# Side-chain swaps in a minibinder against a Tn5 transposase dimerisation domain protein

The target is the transposase Tn5 dimerisation domain-containing protein from a Planctomycetia bacterium.

Target sequence: MAIDMIIAWRIHYLTTLGQETPDVPCTVYFSDSEWKALTTFANKVKEPPDLPPSLNDAVRLLGKLGGHLGRRGDGHPGSEVLWRGMSRLADIEVAYELYTT

Starting binder sequence: SLIKRIVARFKRIAKKLGISDEDAEEFVDALENTPPSSKSELAESFTEATVKFLRLVRRKTSDPEVQEKAAKFLHDLFLAFQTEIAKYAAEQ

This is the structural model for those sequences.
């Protein structure tokens, strides 16, 4: 009950901010370790960018991690895709912290 | 309450960013005037207030350092609000 409400709210919050304020820094939602892990893993590179991506870019990377193709015309990732991406990111963040600190 | 503390923090940072008292109060009304009769109504009000605040910061400045500080402040506020929602849900 309580966890389902928090999950639904986090998805709604992220989706809404990504649509209404796409150009804000992704750090409004993602911690530094989270967006660094996201960018390195999703782009298959060893180093994150110097600056955090926009929220819109981060949401698209998160959806890609959750199985969203992000092809032209696909629109924003849906809620189930984003939740899968968040779950995968949690695991990836642990590995990222282990190998970069 | 935790909600009142969140509102007080919001007002302090809005003032430091040069947002008028009138604009800041419009933000806060969405949070304070949504009674906790529904968890989804409270969460929606927080989301709407956050969107409005982010848009105000973008209108007031193009300085990326200020925008990043506002984003990190809202991240902390989001985590505090998540804790309050979890406590409210546990009381059900």
């Amino acid at each position: 009950m309580a966890i389902d409400m928090i999950i639904a709210w986090r998805i709604h919050y992220l989706t809404t901010l990504g649509q209404e304020t796409p150009d804000v820094p992704c750090t409004v939602y993602f911690s530094d370790s989270e967006w660094k892990a996201l960018t390195t893993f999703a782009n298959k590179v060893k180093e994150p960018p110097d600056l955090p991506p926009s929220l819109n870019d981060a949401v698209r990377l998160l959806g890609k991690l959750g199985g969203h193709l992000g092809r032209r015309g696909d629109g924003h990732p849906g809620s189930e895709v984003l939740w899968r991406g968040m779950s995968r990111l949690a695991d990836i963040e642990v590995a990222y912290e282990l190998y970069t600190t | 309450s935790l909600i009142k503390r969140i509102v007080a923090r919001f007002k302090r940072i809005a003032k430091k960013l040069g947002i008028s008292d009138e604009d800041a109060e419009e933000f806060v009304d969405a949070l304070e005037n949504t009674p906790p009769s529904s968890k989804s109504e409270l969460a929606e009000s927080f989301t709407e207030a956050t969107v409005k605040f982010l848009r105000l910061v973008r209108r007031k400045t193009s300085d990326p350092e200020v925008q990043e500080k506002a984003a990190k402040f809202l991240h902390d506020l989001f985590l505090a609000f998540q804790t309050e929602i979890a406590k409210y849900a546990a009381e059900q």

All structures and binding outcomes here are computed predictions, not measurements.

## R55H + L74F

Q: On binder helix 3, R55 forms a salt bridge with target E20 and hydrogen-bonds to its backbone. On helix 4, L74 rests against target V28. What's the predicted binding verdict on R55H + L74F?

A: Indifferent: no real change, so the starting design remains the current lead. H55 loses the salt bridge but keeps the backbone bond and meets target T21, while F74 only grazes target Y13 and V28. The charge pair appears dispensable.

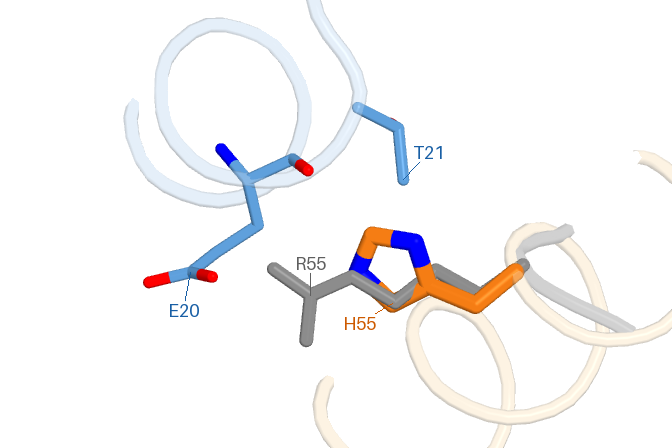
R55H beside target E20 and T21, with the old side chain gray, the new one orange and target residues blue. Only one of the repeated predictions is pictured each time, with dashes for its possible hydrogen bonds; the description keeps to bonds found in a majority of the models.

## T50F + A71N

Q: Binder T50 lies against target Y13 and L17, and binder A71 against target P25 and V28. Is T50F + A71N predicted to favor or disfavor binding?

A: It strongly disfavors predicted binding and is dropped. No reliable bound arrangement emerges. Both swaps enlarge small interface residues, so crowding is plausible at either site.

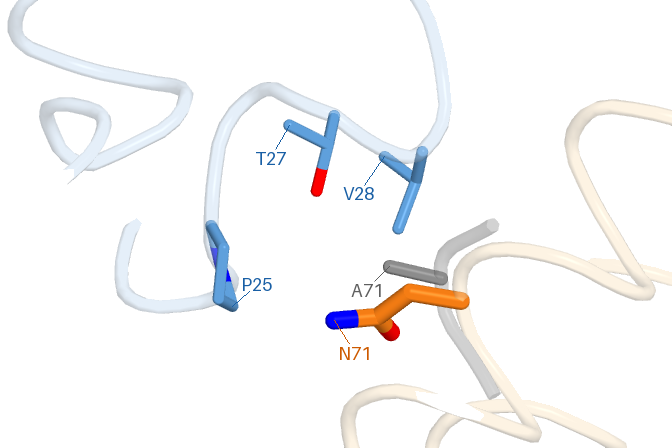
A71N with target P25, T27 and V28.

## A43M + L77N

Q: A43, on binder helix 3, touches target W9, while L77 on helix 4 has no lasting target contact. Is the A43M + L77N mutant predicted to bind worse than the current lead?

A: No, better, and both swaps are carried forward. M43 reaches target M5 as well as W9, and its backbone hydrogen-bonds to W9. Binder L74 and Q82 loosen from target V28 and W9, respectively. The longer nonpolar side chain probably covers this patch more fully, although N77, still without a steady partner, could contribute indirectly.

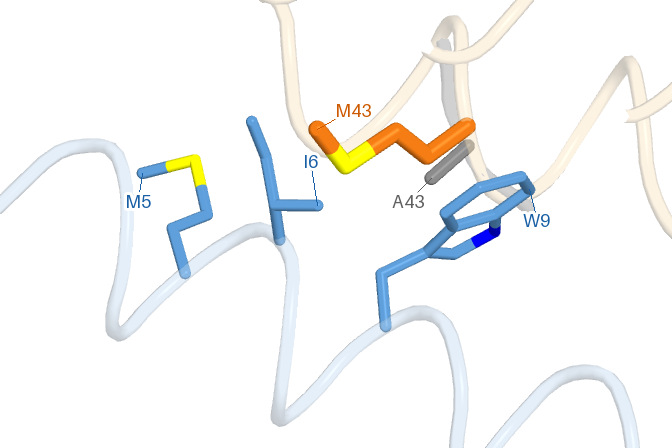
A43M with target M5, I6 and W9.

## L54M + A86K

Q: Binder L54 nestles among target L17, T21, V24 and V28, while binder A86 brushes target I6. True or false: L54M + A86K strengthens predicted binding.

A: False; it is essentially unchanged, and the current lead stays. M54 retains only V24. K86 leans on I6 as binder Q82 leaves it, and binder L74 regains V28. These gains and losses may cancel.

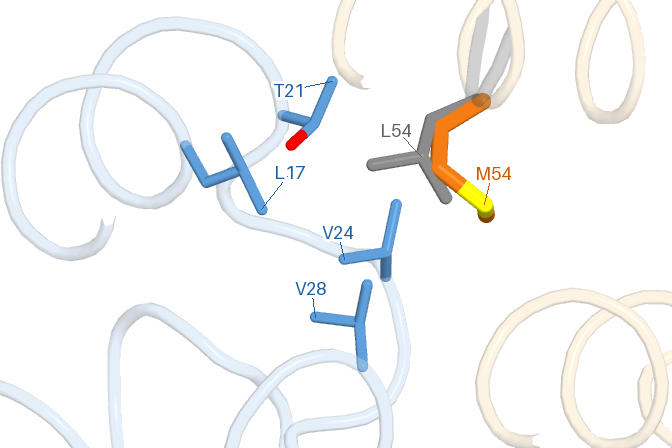
L54M among target L17, T21, V24 and V28.

## E44D + L54I

Q: Binder E44 hydrogen-bonds to target H12, and binder L54 occupies the patch around target L17 and V24. What's the predicted verdict on E44D + L54I?

A: Indifferent, so neither swap is kept. The shorter D44 hardly reaches H12. I54 holds target L17, T21 and V24 but loses V28, which binder L74 picks up. The H12 bond seems optional, and position 54 apparently accepts similarly sized nonpolar residues.

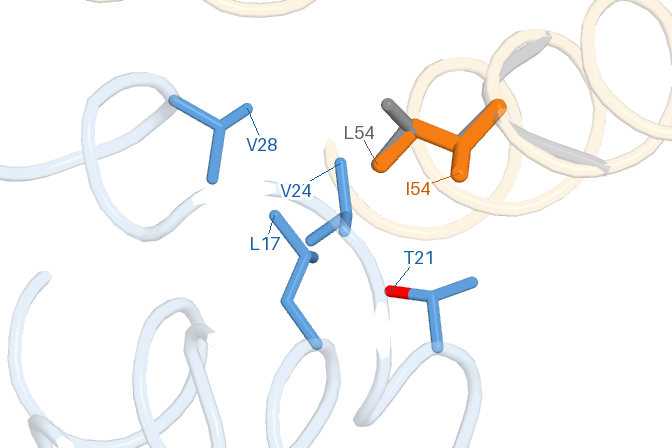
L54I with target L17, T21, V24 and V28.

## T47S + F78V

Q: Binder T47 hydrogen-bonds to target W9 and touches Y13 and T16. F78, on binder helix 4, sits among target W9, R10, Y13 and Y29. Does T47S + F78V favor or disfavor modelled binding?

A: It heavily disfavors it, and the current lead stands. The mutant cannot be placed reliably on the target. Both side chains shrink, which may leave the target's aromatic cluster poorly covered, but their effects cannot be separated.

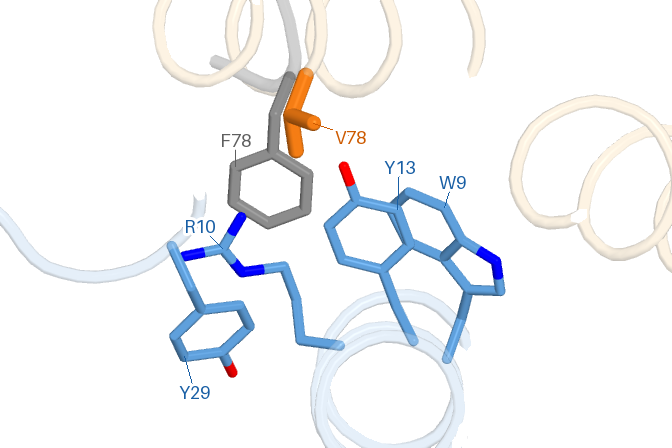
F78V with target W9, R10, Y13 and Y29.

## T50V + A71G

Q: Binder T50 meets target Y13 and L17, and the methyl group of binder A71 meets target P25 and V28. Is T50V + A71G expected to bind worse than the current lead?

A: Yes, far worse, and it is discarded. V50 keeps threonine's partners, but G71 only skims target T27 and V28. Binder E68 and K72 both lose T27, though binder H75 and Q82 gain contact with target S31 and R10. Glycine may weaken the packing and loosen helix 4; losing the hydroxyl at 50 could also matter.

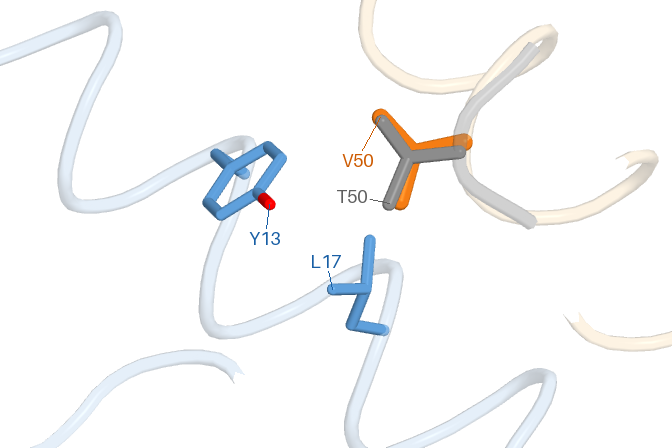
T50V beside target Y13 and L17.

## M43L + R55K

Q: Binder M43 covers target M5 and W9, and binder R55 pairs with target E20. True or false: M43L + R55K strengthens computed binding.

A: False; it stays about level, and the current lead is retained. L43 reproduces methionine's contacts. K55 keeps the salt bridge and touches target T21, but loses the bond to E20's backbone. Preserving nonpolar bulk and positive charge probably explains the tolerance.

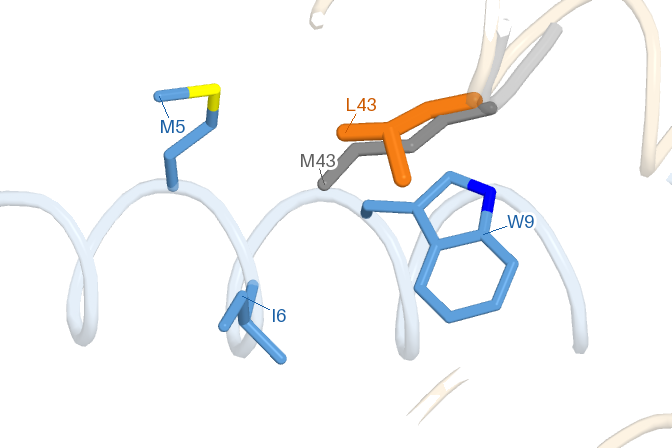
M43L with target M5, I6 and W9.

## E68W + F78L

Q: Binder E68 hydrogen-bonds to target T27, while binder F78 spans target W9, R10, Y13 and Y29. What's the verdict on E68W + F78L?

A: Unfavorable: much weaker predicted binding, so both swaps are rejected. W68 trades T27 for target P25, and L78 reaches only W9 and Y13. Binder L54 also loses target V28, and binder K72 loses T27. Like valine, leucine may be too short at 78, though the disruption around T27 is another candidate.

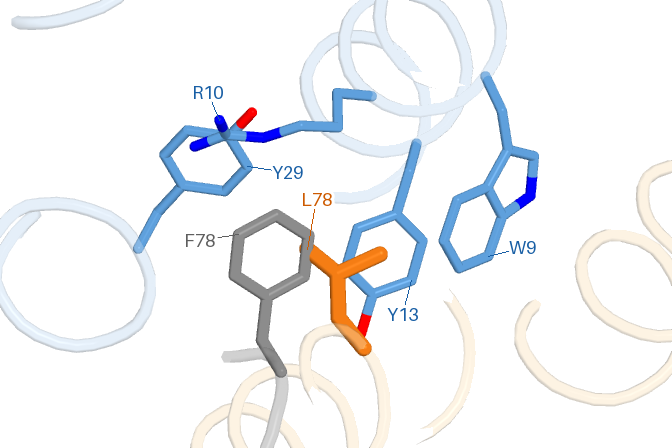
F78L among target W9, R10, Y13 and Y29.

## K72E + F81P

Q: Binder K72 touches target T27 and forms a salt bridge with D32, while binder F81 lies against target W9. Does K72E + F81P favor or disfavor predicted binding?

A: It sharply disfavors it, leaving the current lead in place. Without a dependable complex, only general chemistry offers clues: glutamate could repel D32, and proline could distort helix 4 while removing a ring from beside W9.

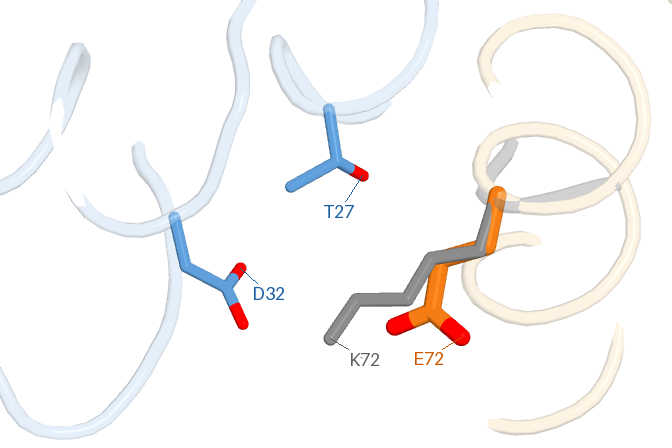
K72E with target T27 and D32.

## T47E + L74K

Q: Binder T47 sits against target W9, Y13 and T16, whereas binder L74 just grazes target V28. Is T47E + L74K predicted to bind worse than the current lead?

A: Yes, much worse, and it is set aside. Its position on the target is uncertain. Both swaps put charges into largely nonpolar surroundings, where shedding water would probably be costly.

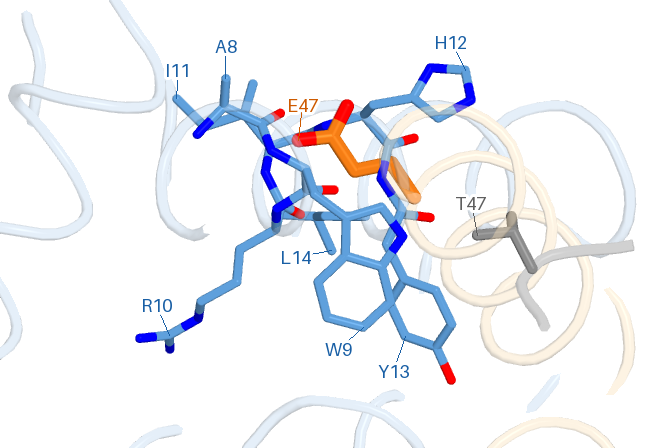
T47E laid onto the current lead's pose, near target W9, H12 and Y13.

## L54K + R55K

Q: Binder L54 contacts target L17, T21, V24 and V28, next to the salt bridge from binder R55 to target E20. True or false: L54K + R55K strengthens binding.

A: False; predicted binding gets far weaker, and the mutant is dropped. No trustworthy complex results. Since R55K is tolerated alongside M43L, the likelier cause is L54K, which brings a charge to a greasy patch that accepts methionine and isoleucine.

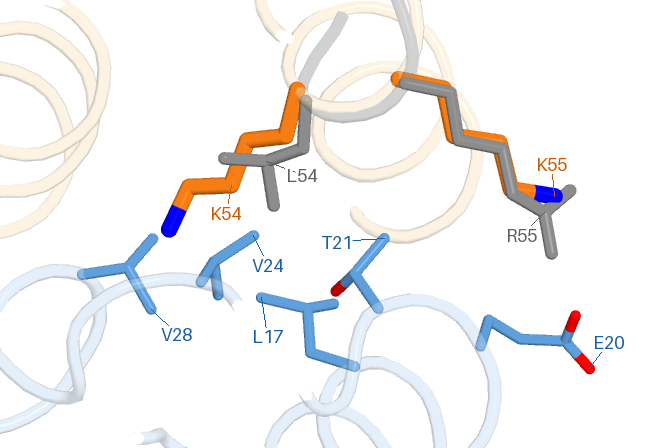
L54K + R55K laid onto the current lead's pose, with target L17, E20, T21, V24 and V28.

## L74M + F78R

Q: Binder L74 lightly touches target V28, and binder F78 rests among target W9, R10, Y13 and Y29. What's the verdict on L74M + F78R?

A: Favorable: stronger predicted binding, making this mutant the current lead. M74 only brushes target Y13 and V28. R78 keeps the aromatic partners and hydrogen-bonds to Y29's backbone, despite the nearby positive R10. Binder H75 trades its bond to Y29 for a backbone-to-backbone bond with V28 and now leans on Y29. Binder Q82 regains W9 but loses target I6 and its hydrogen bond to R10.

Arginine plausibly suits this site because it is long enough to lie along the rings and ends in hydrogen-bond donors. Still, neither swap is tested alone.

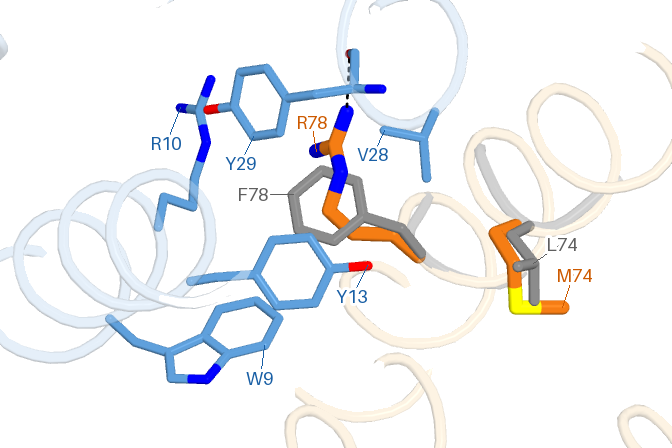
L74M + F78R with target W9, R10, Y13, V28 and Y29.

## R58L + M74G

Q: Binder R58 hydrogen-bonds to the backbone of target D23, while binder M74 skims target Y13 and V28. Does R58L + M74G favor or disfavor modelled binding?

A: It does neither, so the current lead stays. L58 moves to target V24, which binder L54 gives up, and G74 remains marginal. Binder R55 gains target T21, while binder K72 loses target T27 and D32. This suggests that neither the D23 bond nor the D32 salt bridge is essential.

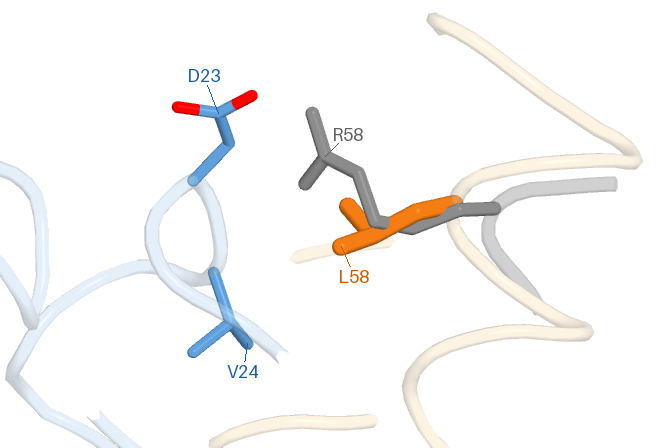
R58L beside target D23 and V24.

## E68L + R78Y

Q: Binder E68 hydrogen-bonds to target T27, close to the similarly charged D32. Binder R78 lies along target W9, Y13 and Y29. Is E68L + R78Y predicted to bind worse than the current lead?

A: Yes, worse, and it is not kept. L68 shifts to target P25 and P52. Y78 retains the aromatic contacts but lacks the bond to Y29's backbone. Binder H75 and Q82 return to their earlier hydrogen bonds, and binder V51 loses target L17. The bonds lost at 68 and 78 may outweigh any relief from charge repulsion.

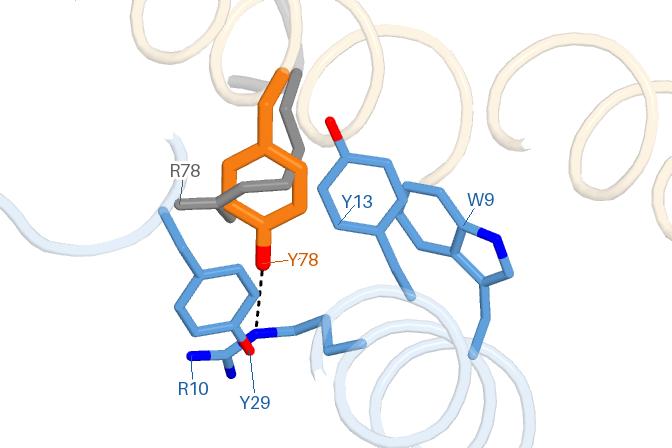
R78Y with target W9, R10, Y13 and Y29.

## K72Y + F81M

Q: Binder K72 touches target T27 and pairs with D32, and binder F81 flanks target W9. True or false: K72Y + F81M strengthens binding.

A: False; computed binding gets weaker, and the current lead holds. Y72 keeps T27 and replaces the salt bridge with a hydrogen bond, while M81 still meets W9. Binder E68 sits less closely against T27, though binder T50 regains target L17 and binder H75 its bond to target Y29. Because the salt bridge seems dispensable elsewhere, losing the ring at 81 may matter more, but the contacts do not settle it.

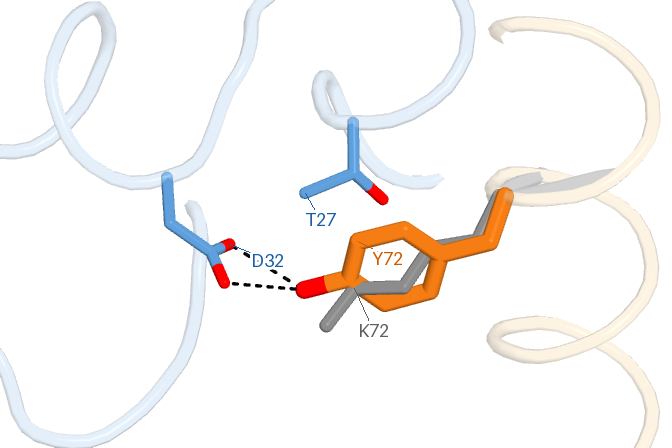
K72Y beside target T27 and D32.

## The final design and what the target wants

The best design is the starting binder with A43M + L74M + L77N + F78R. It is predicted to bind far better than the start, with a confidently modelled interface.

Final binder sequence: SLIKRIVARFKRIAKKLGISDEDAEEFVDALENTPPSSKSELMESFTEATVKFLRLVRRKTSDPEVQEKAAKFMHDNRLAFQTEIAKYAAEQ

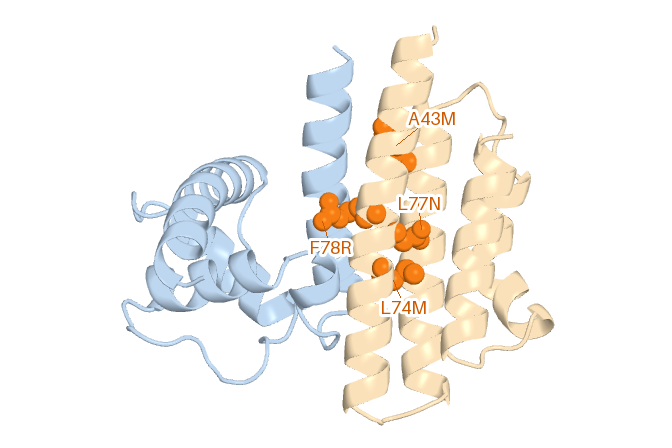
The whole final complex, with the target pale blue, the binder pale orange and side chains that differ from the start as orange spheres.

The predictions favor a binder whose helices 3 and 4 cover the target's aromatic W9, Y13 and Y29. That means a sizeable nonpolar residue at binder position 43 (methionine or leucine), the rings of F46 and F81, and a long side chain at 78, where arginine also bonds to the target's backbone. Further along, they favor nonpolar bulk at binder position 54, compact T47, T50 and A71, H75 against target V28, and E68 bonded to target T27.

Binder positions 44, 55 and 58 look more forgiving, as does 74 with the uncharged residues tried. The predictions argue against charge at 47, 54 or 74, extra bulk at 50 or 71, glycine at 71, a negative residue at 72, short aliphatic residues at 78 and proline at 81. Because every mutant pairs two swaps, each of these preferences remains an inference.